Engineer: The target is a YabP/YqfC family sporulation protein from Enterocloster: MGENKKRQRAAALGLPGDVVYGDVLVSFVGNRSVYVENYRNILFYTDTLIRIQAKTCKVIIRGKQLQIAYFTGEAMKITGCIGALEFAV

The starting minibinder is: DSKTLIERFMEVFELFKEIEETIEKIREGKNIEENKKKLIKLLERAIELEDKAYEAFKNANLSSEERKQANIYKLIVEKAMKTFLEALKELQ

The two are predicted to dock like this:
Amino acid sequence: MGENKKRQRAAALGLPGDVVYGDVLVSFVGNRSVYVENYRNILFYTDTLIRIQAKTCKVIIRGKQLQIAYFTGEAMKITGCIGALEFAV
Amino acid sequence: DSKTLIERFMEVFELFKEIEETIEKIREGKNIEENKKKLIKLLERAIELEDKAYEAFKNANLSSEERKQANIYKLIVEKAMKTFLEALKELQ
């Protein structure tokens, strides 16, 4: 994940505070790709369910044929047929 | 062994849930010494399961895509385990 791509996602969200507070950032390309930044851990990963721990919440992604296409220390890309995203505390 | 990559890592993910719950109980002051001992046992079990999964995928004839996914699972587990071990140090 390049620095320019991270800046693009932050700008797309329009939330400077998310950069300051380390909030989880979620960016979609339709229902086929989701990018997640500023997460802490991935705690469950199957082809229908991915559970991600962030600082103040959990991000739960449900769908079909879900795959983590790439994963770095603080950013990941998920592909597949995304059906739902839920924030849980 | 006929287990899929997902099945092998599922056992580890179930332990992650229990590890998180145990850490939370310790931070809440509940049965601190008992839960510290439980946390150590859970981490030891997770390491065992991770080693088994690693050996299985290392010895398997995996497709390029399967090997890529196995490496992603390994990295996910390694990052989470590092976080849990750091939490154990803080709680001691």

Analyst: All structures here are computer models, and their effects on binding are predicted rather than measured.

Engineer: Does I76G render the binder less effective at binding the target?

Analyst: Yes, it is predicted to be far less effective. I76, on the binder's third helix, rests against the target's I42, Y45 and F71. Glycine leaves no side chain to cover this hydrophobic patch and also tends to destabilize helices. Either could explain why the mutant has no reliable docked position. The starting design remains the parent sequence.

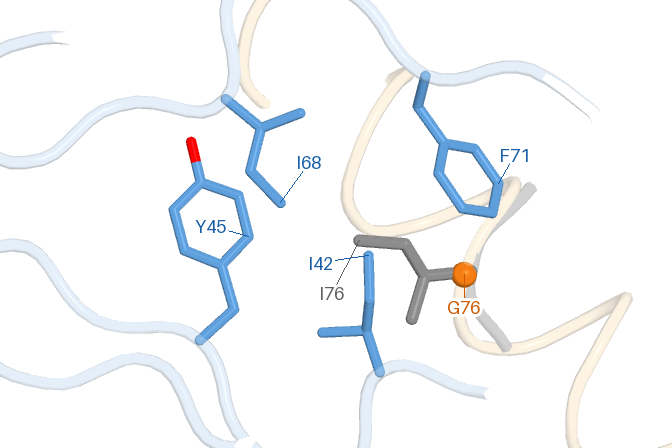
I76G overlaid on the parent's pose near target I42, Y45 and F71, with the old side chain gray, the new orange and target residues blue. The close-ups each come from a single predicted structure, whose polar contacts are dashed; only those that persist from model to model count as bonds in the text.

Engineer: Explain how F13L/Q69N/L75V/T83S changes binding.

Analyst: It severely erodes predicted binding. In the parent, F13 on the first helix lies against target L43, F44 and Y45. On the third, Q69 hydrogen-bonds to target Y45 and the I68 backbone, L75 meets target F71, and T83 grazes target N41. Every replacement is smaller, so lost reach may be why no convincing complex forms, though no single mutation can be blamed.

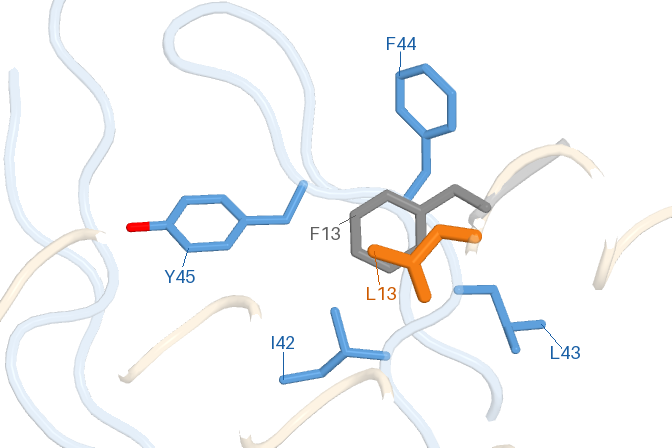
F13L overlaid on the parent's pose, with target L43, F44 and Y45.

Engineer: Might the E65L/I72G mutant be expected to bind more poorly?

Analyst: Yes, much poorer binding is expected, and its placement is uncertain. The binder's E65 only brushes target Q67, whereas its I72 sits against target I68 and F71. Stripping away that nonpolar side chain and putting glycine within the third helix is the likelier cause, but the two mutations aren't separated.

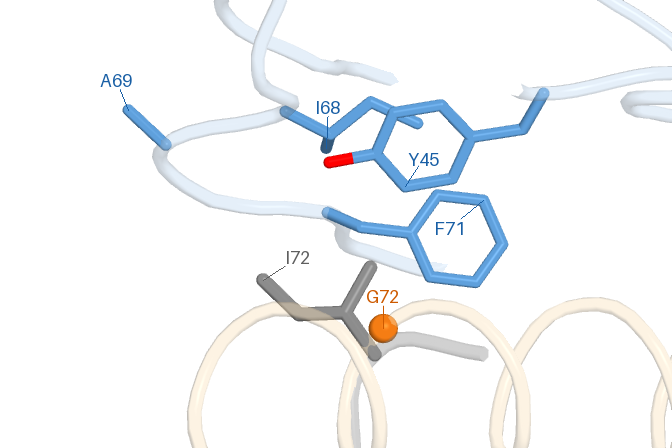
I72G overlaid on the parent's pose, with target I68 and F71.

Engineer: Were the binder to carry F16I/E20P/I72V/K79Y, how would it fare against the parent sequence?

Analyst: Likely far worse, with no dependable pose. The parent's F16 and E20 both lean on target L43, I72 covers target I68 and F71, and K79 hydrogen-bonds to the target's G73 backbone. Proline could kink the first helix and obscure whatever the others do, so this says little about tyrosine at 79.

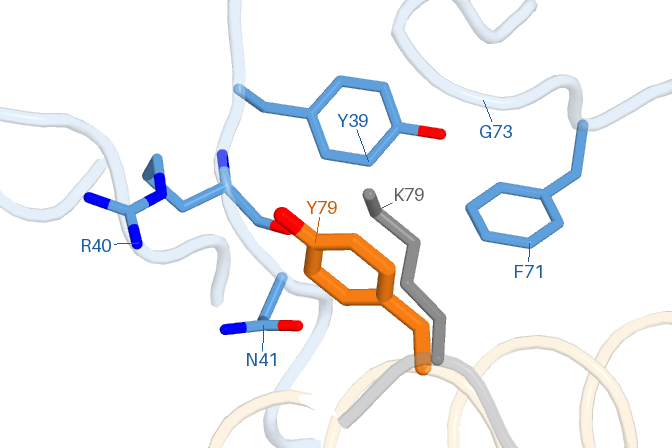
K79Y overlaid on the parent's pose, with target Y39, F71 and G73.

Engineer: Determine whether binding rises after I72M.

Analyst: No, predicted binding stays about flat. Methionine keeps target F71 but trades I68 for Y45. The binder's T83 gains contact with target N41, while its F13 and Q69 lose their hold on Y45, Q69 leaves target Q67, and R27 nears the target's similarly charged R40. Gains and losses seem to cancel, and the parent stands.

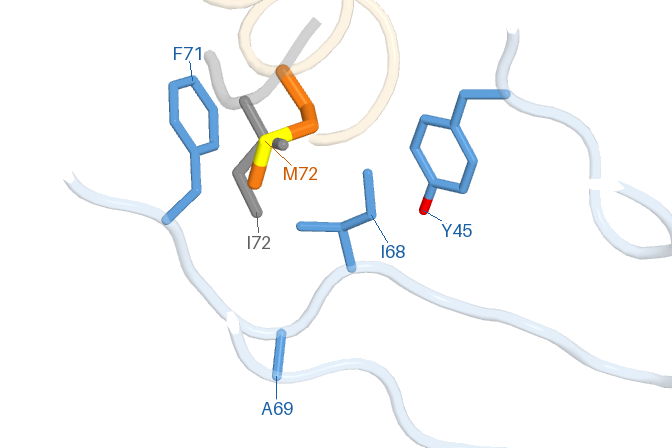
I72M with target Y45, I68 and F71.

Engineer: Does E20I make the binder less effective?

Analyst: Yes, far less in the prediction, which finds no trustworthy pose. The binder's E20 touches target L43, so a hydrophobic replacement might seem suitable. But the target's Q53 and K58 are also close. A flexible acid probably suits that polar rim better than isoleucine, which is uncharged and branches next to the backbone.

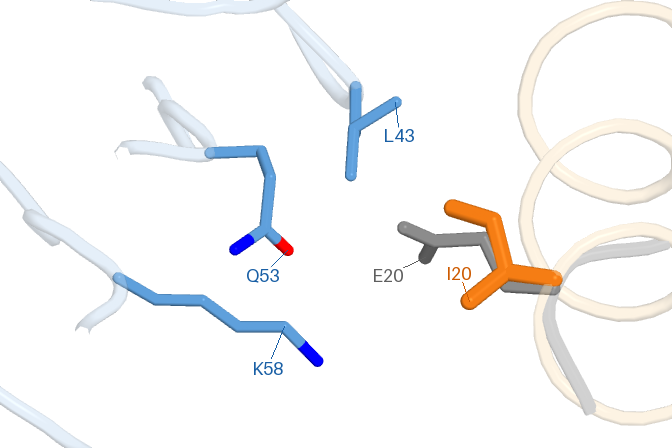
E20I overlaid on the parent's pose, with target L43, Q53 and K58.

Engineer: Briefly, how does E14Q/E20D/K68A/F84I change binding?

Analyst: It erodes predicted binding and leaves the docking uncertain. The parent's E14 and F84 only skim target F44 and L43, respectively. Alanine cannot make the side-chain hydrogen bond from binder K68 to the target's A69 backbone, and aspartate keeps the charge at 20 with less reach toward L43. Any of these could contribute.

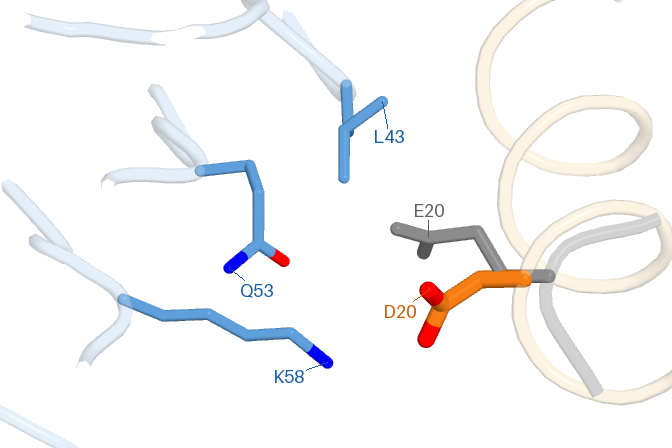
E20D overlaid on the parent's pose, with target L43, Q53 and K58.

Engineer: Might E14R/Q69D/I76Y/K79Q be expected to weaken binding?

Analyst: Yes, much weaker binding is expected, without a settled pose. Tyrosine may be too bulky for the space I76 fills among target I42, Y45 and F71. The binder's hydrogen-bonding Q69 and K79 also change, and the charge at 14 reverses beside target F44, so crowding is only one possible cause.

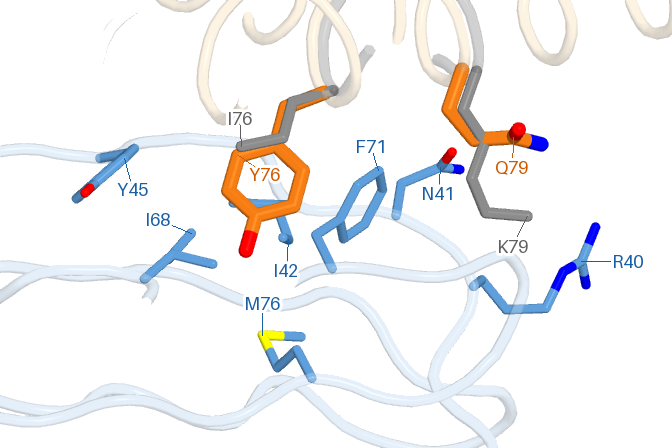
I76Y/K79Q overlaid on the parent's pose, with target R40, I42, Y45 and F71.

Engineer: With F16W/K79A, how would the binder compare with the parent sequence?

Analyst: It would likely bind far worse, and the model cannot place it with confidence. Tryptophan may overfill the spot where binder F16 meets target L43. Alanine gives up K79's hydrogen bond to the target's G73 backbone and offers little surface in exchange. Their shares of the loss are unknown.

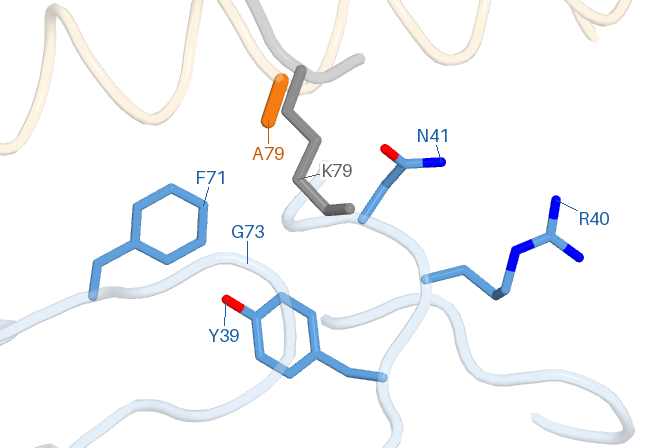
K79A overlaid on the parent's pose, with target Y39, F71 and G73.

Engineer: Determine whether binding rises after F13Y/Y73H/L75E/I76V.

Analyst: Yes, predicted binding rises sharply, and this becomes the parent sequence. The binder's Y13 keeps target L43, F44 and Y45. H73 stays against Y45 but loses the hydrogen bond to its backbone, and E75 still touches target F71. V76 holds target I42 and F71 while releasing Y45, which binder I72 now meets. Binder K17 also reaches target F44. The helices may seat better, but these modest shifts don't explain so large a gain or single out a mutation.

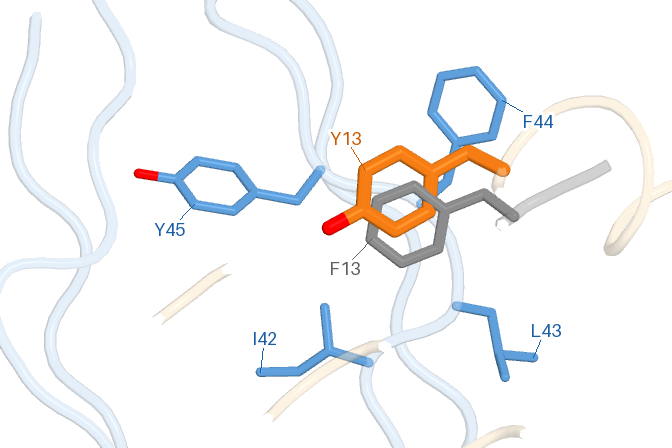
F13Y with target L43, F44 and Y45.

Engineer: Does K79F leave the binder less effective?

Analyst: No, it is predicted to be more effective, and it is carried forward. In the current parent, K79 hydrogen-bonds to the target's R40 backbone. Phenylalanine instead nestles among target Y39, N41, F71 and G73, and burying a ring beside two aromatics plausibly outweighs an exposed hydrogen bond. Elsewhere, binder E20 exchanges salt bridges with target R51 and K58 for contact with Q53, binder E24 takes over K58, and E14 leaves target F44.

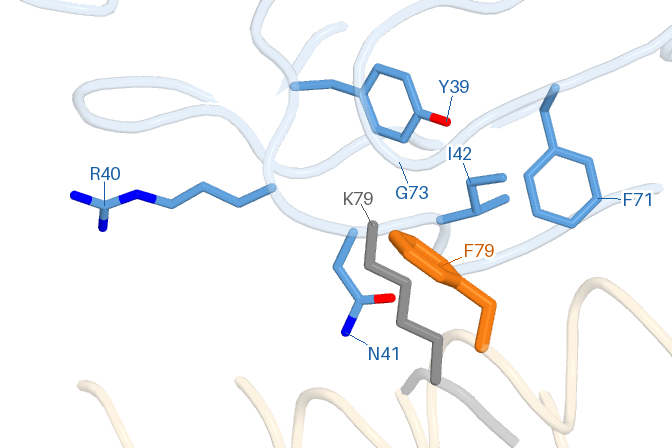
K79F with target Y39, N41, F71 and G73.

Engineer: What does I72M do to binding in this parent?

Analyst: It boosts predicted binding and joins the parent sequence. Here the binder's I72 touches only target Y45, while the longer, flexible methionine spans Y45, I68 and F71. That seems to outweigh binder Q69 losing its hydrogen bond to Y45 and its contact with target Q67. Earlier, this mutation merely swapped partners, so its value appears to depend on its neighbors.

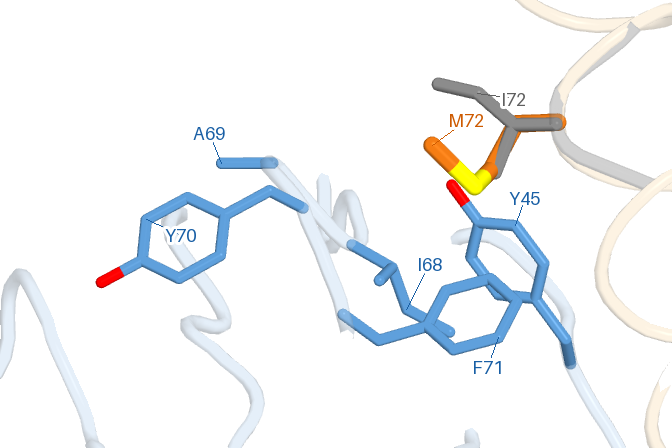
I72M with target Y45, I68 and F71.

Engineer: Might Y13W/E20L/T83W/F84M be expected to bind more poorly?

Analyst: Yes, far poorer binding is expected, with no credible docking. The parent's Y13 lies on target F44 and Y45, E20 on L43 and Q53, T83 on N41, and F84 on L43. Two tryptophans could crowd the interface, while the other mutations remove an acid and a ring. The effects can't be untangled.

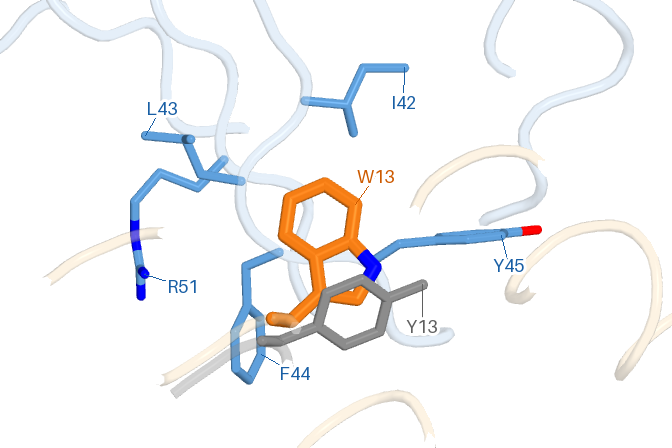
Y13W overlaid on the parent's pose, with target L43, F44 and Y45.

Engineer: Were the binder to carry F84I alone, how would it fare?

Analyst: Likely much worse than the parent, and no firm pose emerges. The binder's F84 now rests on target L43. Isoleucine is also hydrophobic, but it may lack the reach or the flat face to maintain that contact and support the neighboring helices. It was also in an earlier mutant predicted to bind worse.

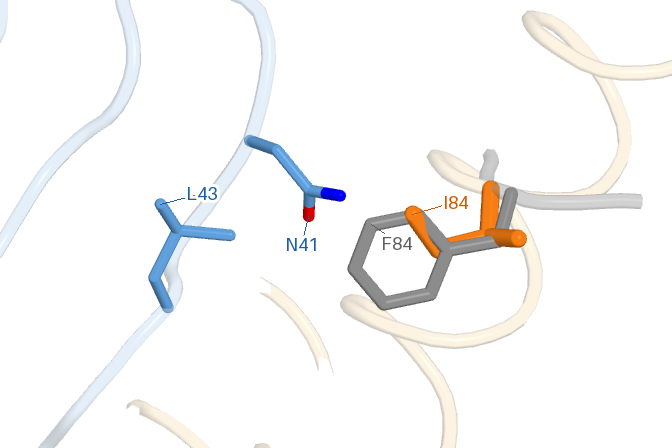
F84I overlaid on the parent's pose, with target N41 and L43.

Engineer: Determine whether binding rises after T83L.

Analyst: No, predicted binding falls steeply, and the pose becomes unreliable. The binder's small, polar T83 sits against target N41, where leucine may be too large and greasy. The tryptophan mutant fits that reading. Serine also appeared in a weaker mutant, but with other mutations, so going smaller remains an open question.

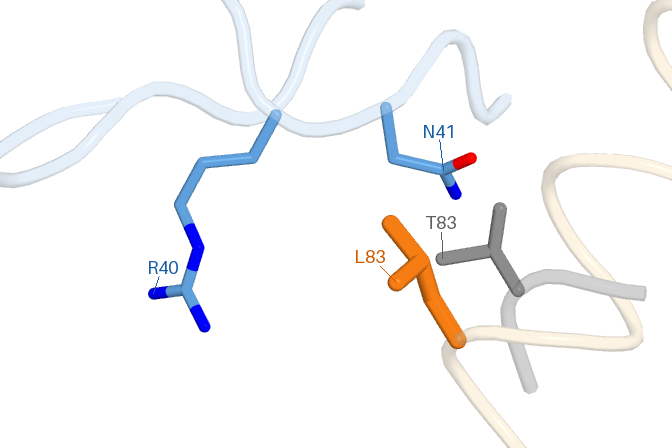
T83L with target R40 and N41.

Engineer: Does F79I render the binder less effective?

Analyst: Yes, it is predicted to be much less effective, with no well-defined complex. The parent's F79 lies against target Y39, F71 and G73, and the shorter, branched isoleucine probably cannot span them. With phenylalanine favored over both lysine and isoleucine, the ring's shape seems to matter beyond hydrophobicity alone.

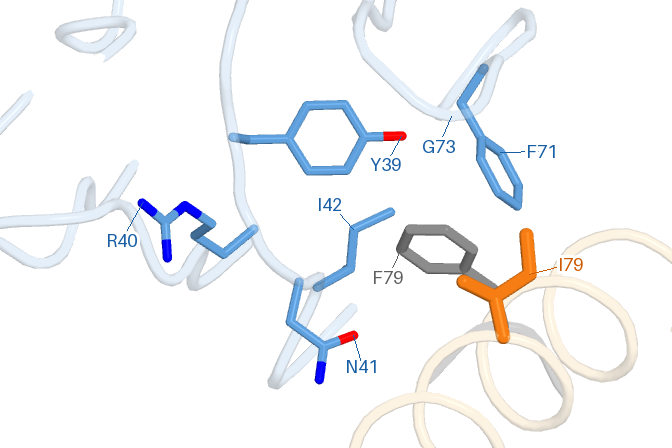
F79I with target Y39, F71 and G73.

Engineer: Explain briefly how M10K/K17M changes binding.

Analyst: It boosts predicted binding, and both mutations are kept. On the first helix, M10 touches target T46, while K10 lies against target F44 instead. K17 has no consistent partner in this parent, but M17 meets target F44 and R51. Methionine may cover the ring while removing a positive charge near the arginine, though neither mutation is assessed alone.

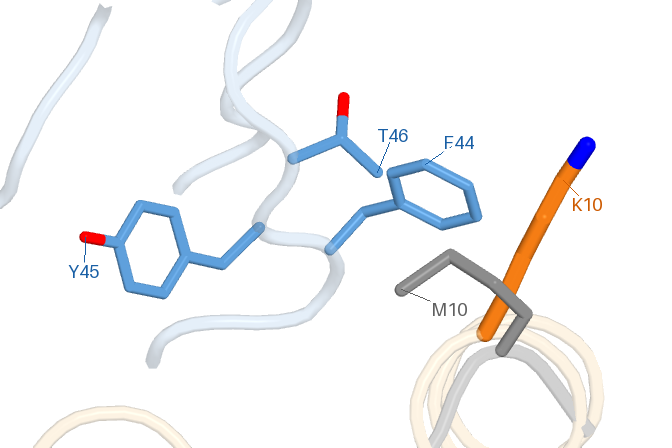
M10K with target F44, Y45 and T46.

Engineer: Which design comes out best overall?

Analyst: That mutant, which is predicted to bind far better than the starting design and has a confidently modelled interface. It carries M10K/F13Y/K17M/I72M/Y73H/L75E/I76V/K79F.

Its sequence is: DSKTLIERFKEVYELFMEIEETIEKIREGKNIEENKKKLIKLLERAIELEDKAYEAFKNANLSSEERKQANMHKEVVEFAMKTFLEALKELQ

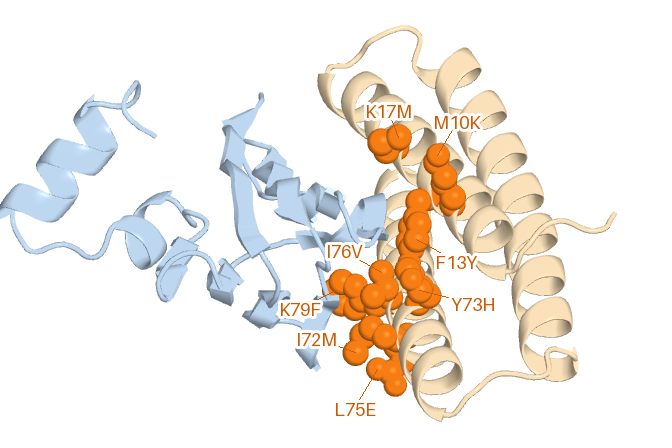
The final complex, with the target pale blue, the binder pale orange and side chains that differ from the start as orange spheres.

Engineer: What does this target want from a binder?

Analyst: The predictions favor two helices covering the exposed hydrophobic side chains of its strands. On the binder's third helix, that means phenylalanine at 79 against target Y39, F71 and G73, flexible methionine at 72 across Y45, I68 and F71, and a compact aliphatic residue at 76 against I42 and F71. Phenylalanine is favored at 84 on target L43, and small, polar threonine at 83 beside N41.

On the first helix, the best design has aromatics at 13 and 16 over target L43, F44 and Y45, with K10 and M17 against F44. Its glutamates at 20 and 24 face the target's polar Q53 and K58. Support for binder positions 10, 13, 16, 17, 73 and 75 comes only from combined mutations.

The predictions disfavor glycine or proline in the contacting helices, isoleucine at 20, 79 or 84, and leucine at 83. Tryptophan appears only in weaker combinations. Added hydrophobicity seems to help only where the side chain's shape suits the target surface.